# Side-chain replacements in a minibinder for a sigma-70 region 4 protein

The target is an RNA polymerase sigma-70 region 4 domain-containing protein from Streptomycetaceae.

Target sequence: MTSRPDDDDVEEVRRVEDLISALEAVEDPTDRFRRAGELLATWSTQQSRISGIRQQVVVSLRAEGVSYRKIAKTLGVSPVRVQQIEKGETSHKRGKARPKSDSVSHGNESSDGRTESR

Starting binder sequence: MSKAEIDEQIRLLNEAFNRGFDRVIAMIRANPLMSDAEITRHTRRVQGHYIDEMERILRKAKQ

Folding the sequences together gives this model.
């Protein structure tokens, strides 16, 4: 891990780009759409499985009163990462911690004109 | 390759991918304190194989 971790990320990005190019070359548009969707769903499913297992480990340790810092030392991650794992978000990839309340509602509050409601 | 042969290869690849992740899950369950770096190595190995093989299949389907 002392080497540059960015090398692994660059290689993964390149592999994904190559696959996307191959998907774009699929001639049948219905096949193209289906195969892309299958890939995304399959990968998301497996990431969620791993996230859930790690989340349960952290939740159990917290229920026993173990501090985030001690959990982080045990798991070999940062305390911030432990909190992310506890929330079940494999990636603190930003912007999804929780819904905004008021500002977002403001955009939607014009729902009075919403159809159907009646 | 025929469309049916391509579909079958992709189905088999998807099954292998799921089995690969089942093994990673089993490793994590056996060692719940596995580090992020080790988990990443295992998941990238499985994902990388899937990406490489799917690209190969799709290129052969094209021509």
């Amino acid at each position: 891990m002392t080497s540059r971790p960015d090398d692994d990320d660059v290689e993964e990005v390149r592999r994904v780009e190559d696959l996307i190019s191959a998907l774009e070359a699929v001639e049948d548009p219905t096949d193209r759409f289906r195969r892309a969707g299958e890939l995304l769903a399959t990968w998301s499913t497996q990431q969620s499985r791993i996230s859930g297992i790690r989340q349960q480990v952290v939740v159990s340790l917290r229920a026993e009163g173990v501090s985030y810092r001690k959990i982080a030392k045990t798991l070999g991650v940062s305390p911030v990462r432990v909190q992310q794992i506890e929330k079940g978000e494999t990636s603190h990839k930003r912007g999804k911690a929780r819904p905004k309340s008021d500002s977002v509602s403001h955009g939607n509050e014009s729902s009075d004109g919403r159809t159907e409601s009646r | 390759m025929s469309k049916a042969e391509i579909d079958e290869q992709i189905r088999l690849l998807n099954e292998a991918f799921n089995r690969g992740f089942d093994r990673v899950i089993a490793m994590i369950r056996a060692n719940p304190l596995m580090s992020d770096a080790e988990i990443t190595r295992h998941t990238r190995r499985v994902q990388g194989h899937y990406i490489d093989e799917m690209e190969r299949i799709l290129r052969k389907a094209k021509q």

All structures and binding outcomes here are computed rather than measured, and the rankings reflect a model's assessment of the interface.

## Round 1: Tyr50→Val

Tyr50, on the binder's second helix, rests against the target's Leu39 and Trp43. With valine there, the design ranks far lower than the parent sequence, the best design so far. The model cannot place the variant reliably, so its contacts are unknown. Valine is probably too short to cover the hydrophobic surface that the ring reaches.

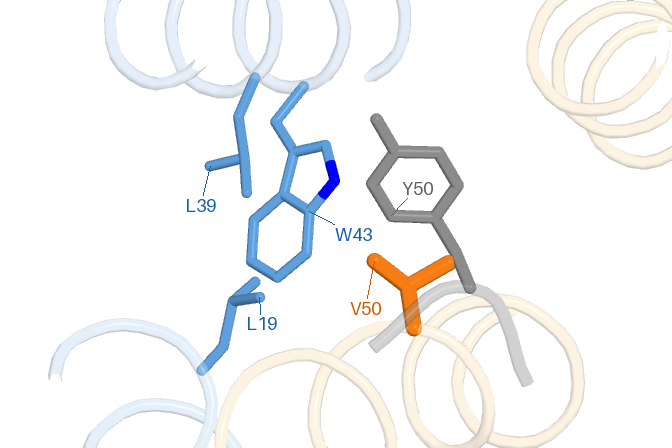
Tyr50→Val laid onto the parent's pose, with the old side chain gray, the new one orange, and target Leu19, Leu39 and Trp43 blue. In every panel, a dashed line is a polar contact in that particular model; the text goes by what most predictions agree on, which may be fewer bonds.

## Round 2: Ile25→Val

On the binder's first helix, Ile25 touches target Arg49, Ile50 and Ile53. The predicted effect is neutral, and isoleucine stays. Valine, one carbon smaller, reaches only Ile53, which suggests that the other two contacts contribute little.

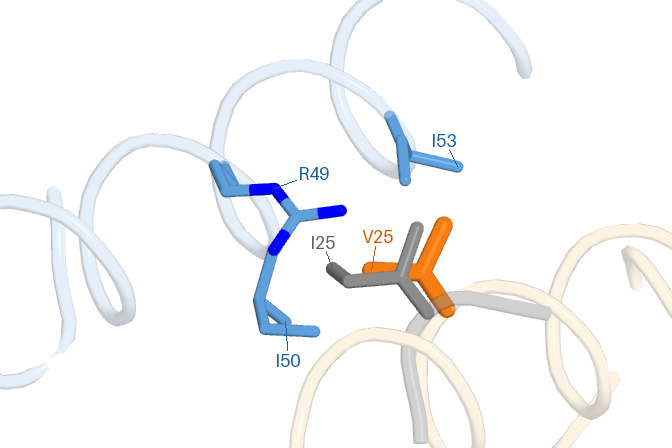
Ile25→Val beside target Arg49, Ile50 and Ile53.

## Round 3: Lys3→Asp/Gln47→Leu

The binder's Lys3, in helix 1, sits near the like charge of target Arg34, while its Gln47, in helix 2, lies against target Trp43. The pair ranks lower and is dropped. No dependable pose emerges, so contacts cannot explain the decline, and either replacement could be responsible.

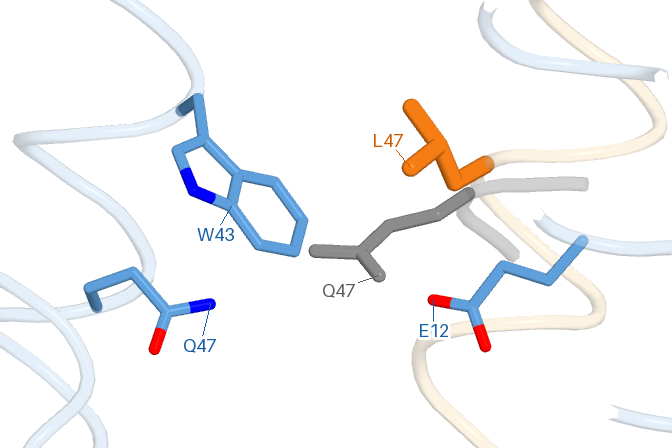
Binder Gln47→Leu with the target's Glu12, Trp43 and its own Gln47.

## Round 4: Ile6→Asp/Pro32→Lys

Binder Ile6, in helix 1, grazes target Arg35, and Pro32, in the loop between the helices, just reaches target Val57 and Leu75. The ranking is essentially unchanged, so the parent sequence stands. Lys32 settles against Val57, Asp6 has no stable partner, and binder Ile25 loses target Ile50. Both positions seem tolerant, although opposing effects could cancel.

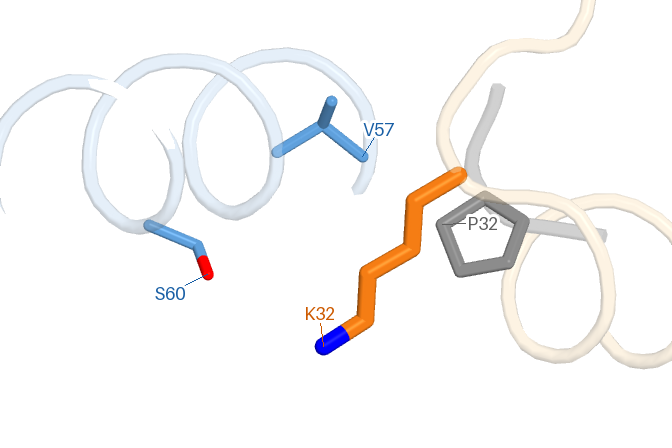
Pro32→Lys near target Val57 and Ser60.

## Round 5: Ile6→Ala/Glu55→Thr

Binder Ile6 only brushes target Arg35, whereas Glu55, in helix 2, presses against target Asp18, bringing two negative charges together. This variant ranks higher and becomes the parent sequence. Thr55 keeps the contact with Asp18, and Ala6 makes no lasting contact. Relief of charge repulsion is the likely reason, though neither replacement is tested alone.

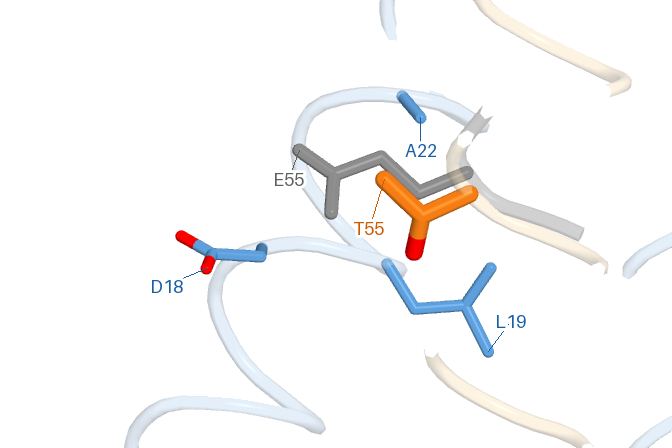
Glu55→Thr with target Asp18, Leu19 and Ala22.

## Round 6: Phe17→Thr/Thr55→Asp

Phe17, in the binder's first helix, covers target Thr42, Trp43 and Gln46, and Thr55 meets target Asp18. The predicted effect is negative, and neither replacement is kept. Both new residues lack steady contacts, and binder Phe21 loses target Ile50. The cost may come from removing the ring, from returning an acid near Asp18, or from both.

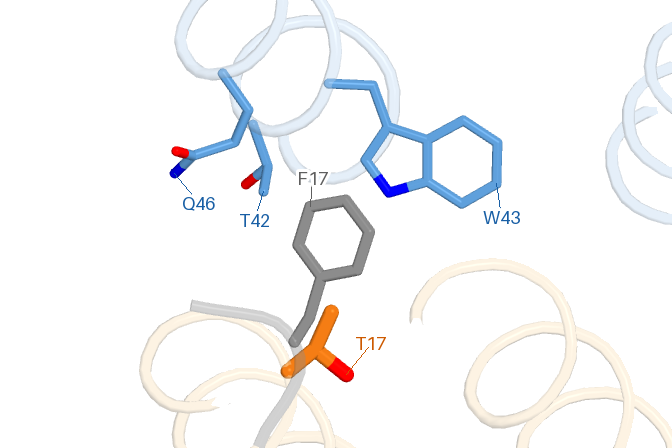
Phe17→Thr opposite target Thr42, Trp43 and Gln46.

## Round 7: Ala37→Asn

Ala37, early in the binder's second helix, has no consistent contact with the target. Asparagine ranks about level with it and is not adopted. The new side chain finds no partner either, which probably explains the indifference.

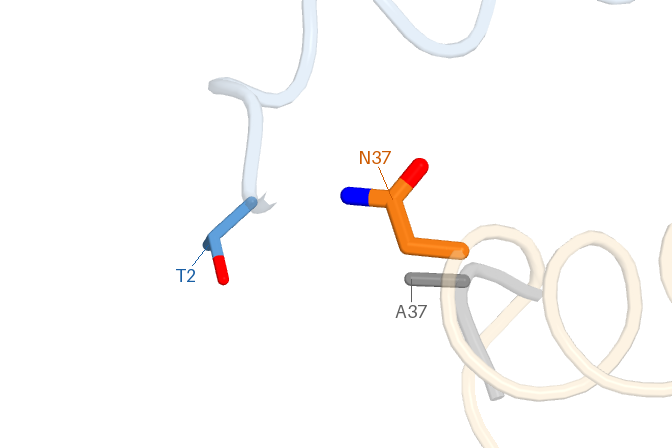
Ala37→Asn with target Thr2.

## Round 8: Phe17→Glu/Arg59→Asn

Binder Phe17 lies across target Thr42, Trp43 and Gln46, while Arg59, late in helix 2, lightly touches target Asp18 and Ala22. The ranking hardly moves, and the parent sequence is retained. Glu17 hydrogen-bonds to Trp43, Asn59 skims Ala22, and binder Phe21 again loses target Ile50. A bond to the indole NH may compensate for the lost packing, so an aromatic ring does not appear essential at position 17.

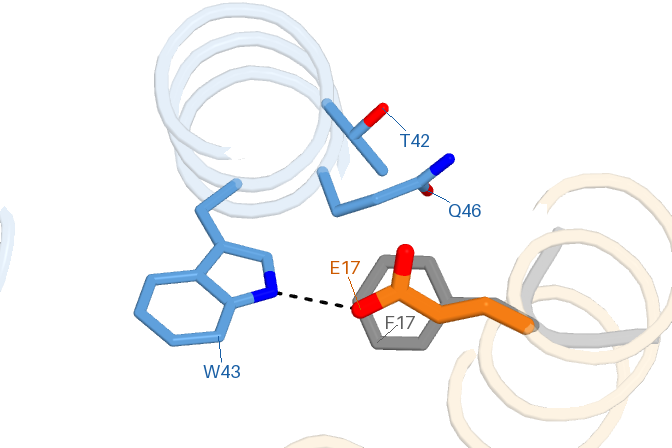
Phe17→Glu alongside target Thr42, Trp43 and Gln46.

## Round 9: Asn18→Gln

In helix 1, binder Asn18 forms a hydrogen bond with target Gln46. Lengthening the amide side chain has no clear predicted effect, and asparagine remains. Gln18 gives up the bond and only grazes target Gln46 and Arg49. The bond seems to add little, as is common where water competes for polar groups.

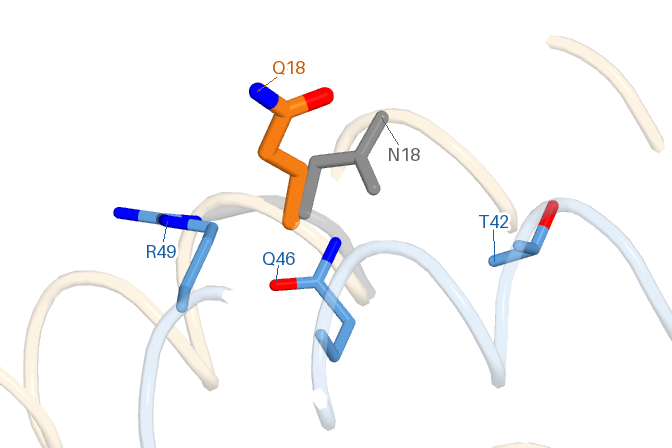
Asn18→Gln near target Thr42, Gln46 and Arg49.

## Round 10: Asp7→Val/Ile51→Tyr

Binder Asp7, in helix 1, makes a salt bridge with target Arg35, close to the like charge of target Asp31. Ile51, in the binder's helix 2, fits against target Arg15, Leu19 and Trp43. Together the replacements rank lower and are set aside.

Val7 scarcely reaches Arg35. Tyr51 keeps the old partners, adds target Glu12 and Val16, and hydrogen-bonds to Trp43. Binder Ile39 gains target Ile50, but binder Phe17 and Tyr50 both lose Trp43. The missing salt bridge or crowding by the larger ring could outweigh these gains.

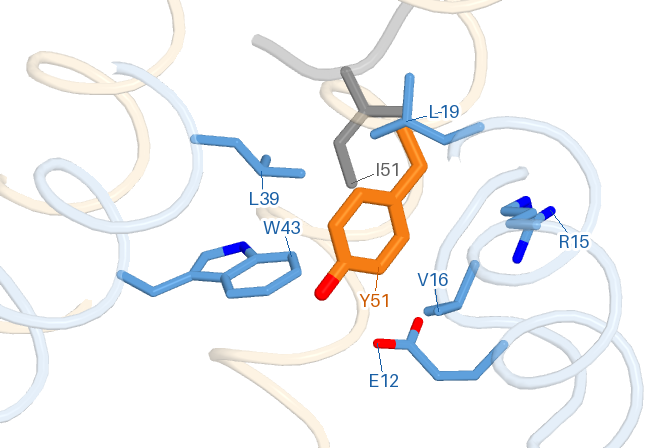
Ile51→Tyr among target Glu12, Arg15, Val16, Leu19, Leu39 and Trp43.

## Round 11: Asp7→Trp

Here binder Asp7, the salt-bridge partner of target Arg35, is replaced alone. The predicted effect is negative, so aspartate stays. Tryptophan spreads over target Asp31, Arg34 and Arg35 but offers no complementary charge. Both variants lacking Asp7 rank lower, suggesting that charge pairing matters more here than added surface.

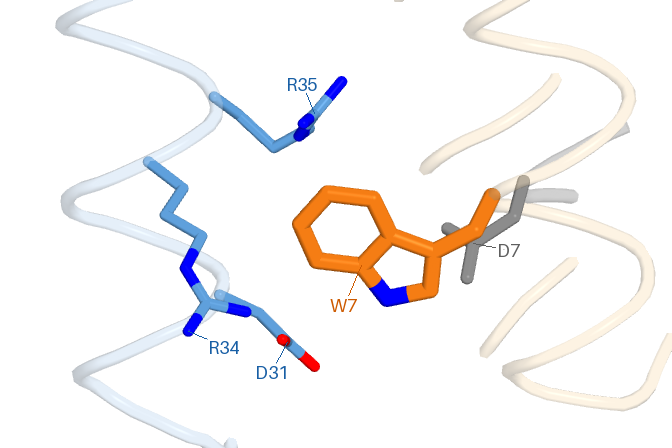
Asp7→Trp beside target Asp31, Arg34 and Arg35.

## Round 12: Asp22→Lys

Binder Asp22, in helix 1, forms a salt bridge with target Arg49. The charge reversal ranks lower and is not carried forward. Lys22 holds no steady contact, and binder Asn18, Ile25 and Tyr50 lose their links to target Gln46, Ile50 and Trp43, respectively. Turning attraction into repulsion plausibly loosens the fit well beyond the replaced residue.

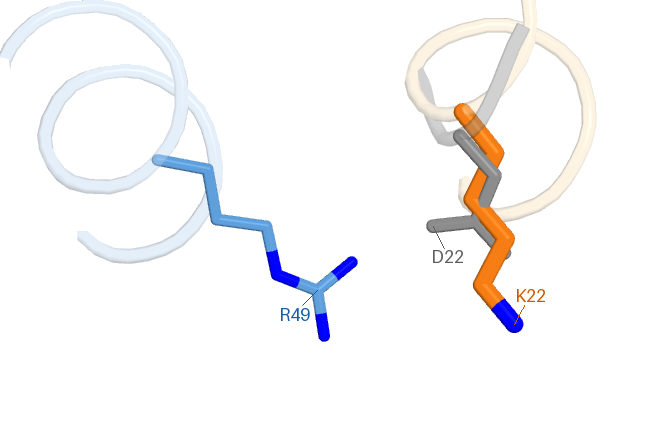
Asp22→Lys with target Arg49.

## Round 13: Arg59→Asp

Binder Arg59 makes only glancing contact with target Asp18 and Ala22. This reversal leaves the ranking about where it was, and the parent sequence continues. Asp59 brushes Ala22, while binder Ile39 loses target Arg54. Like round 8, this suggests that charge matters little at so loosely engaged a position.

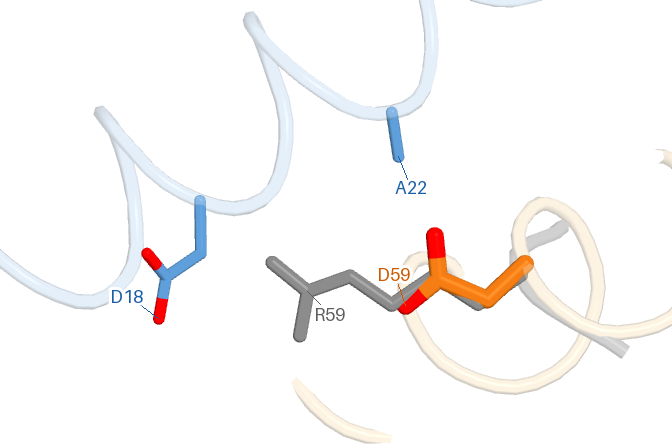
Arg59→Asp near target Asp18 and Ala22.

## Round 14: Ile28→Met

Near the end of helix 1, binder Ile28 touches target Ile50. The predicted effect is large and positive, and Met28 enters the parent sequence. Methionine keeps Ile50 and extends to target Ile53 and Arg54, although binder Ile25 loses Ile50. Its longer, unbranched chain probably follows the surface formed by the two isoleucines and the arginine's aliphatic stem better than a β-branched one can.

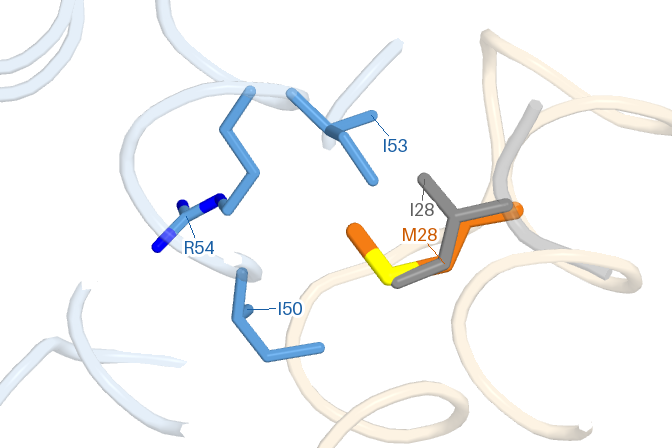
Ile28→Met against target Ile50, Ile53 and Arg54.

## Round 15: Ser35→Thr

Ser35, in the binder's loop, just reaches target Leu75. Threonine ranks higher and is carried forward. It rests more fully on Leu75, and the backbone of binder Met34 gains a hydrogen bond to target Arg54, while binder Asp36 loses its salt bridge to that arginine. The extra methyl group likely suits the leucine and may also adjust the loop's shape.

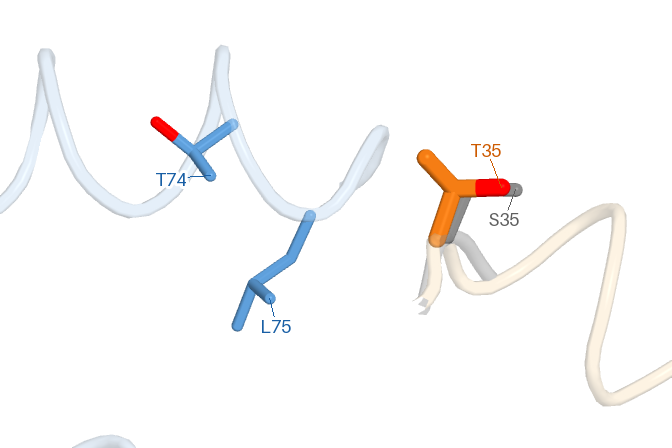
Ser35→Thr beside target Thr74 and Leu75.

## Round 16: Ala16→Arg/Ile25→Val

In the binder's first helix, Ala16 has no regular partner, while Ile25 meets target Arg49, Ile53 and, in the current parent, Ile50 again. The predicted effect is neutral, and neither replacement is retained. Arg16 stays unengaged, and Val25 touches only Ile53, as in round 2.

Elsewhere, target Arg54 regains its salt bridge with binder Asp36 and loses its bond to binder Met34. Binder Thr43 gains target Ile50, and binder Lys62 loses target Ala25. These exchanges may roughly balance.

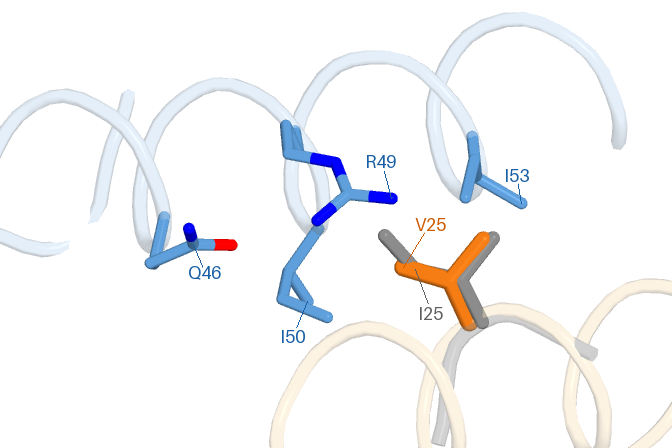
Ile25→Val with target Gln46, Arg49, Ile50 and Ile53.

## The final design

The best design is the one from round 15, carrying Ile6→Ala/Ile28→Met/Ser35→Thr/Glu55→Thr. It ranks far higher than the start, and its interface is predicted with confidence.

Final binder sequence: MSKAEADEQIRLLNEAFNRGFDRVIAMMRANPLMTDAEITRHTRRVQGHYIDEMTRILRKAKQ

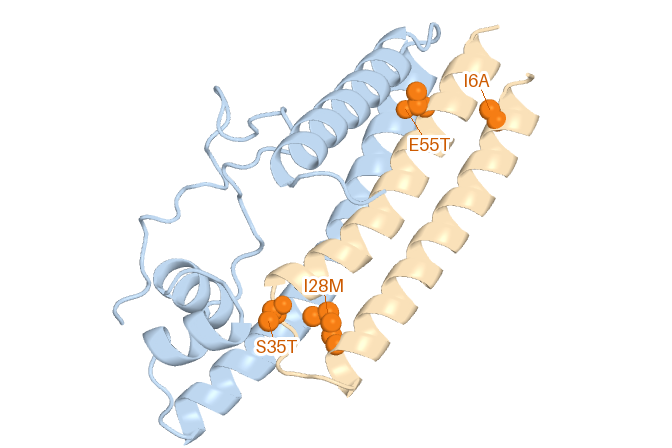
The whole final complex, with the target pale blue, the binder pale orange, and side chains that differ from the start as orange spheres.

## What this target wants from a binder

The predictions favor well-fitted hydrophobic side chains on two target patches. Around target Leu19, Leu39 and Trp43, binder Tyr50, Ile51 and Met54 supply the packing, and position 50 appears to need a large side chain. Around target Ile50, Ile53 and Arg54, a long, flexible methionine is preferred at binder position 28, while position 25 accepts isoleucine or valine. In the binder's loop, threonine at position 35 suits target Leu75.

The predictions also favor acids at binder positions 7 and 22, opposite target Arg35 and Arg49, and probably a neutral residue at 55, beside target Asp18. Binder positions 6, 16, 18, 32, 37 and 59 tolerate the replacements tried, and position 17 seems to accept either a ring or a hydrogen-bond acceptor for target Trp43.

The changes to avoid are shrinking binder Tyr50, giving up the acids at 7 and 22, and probably placing an acid at 55. Bulk alone is no guide to predicted binding, since a larger side chain can touch more of the target and still rank lower.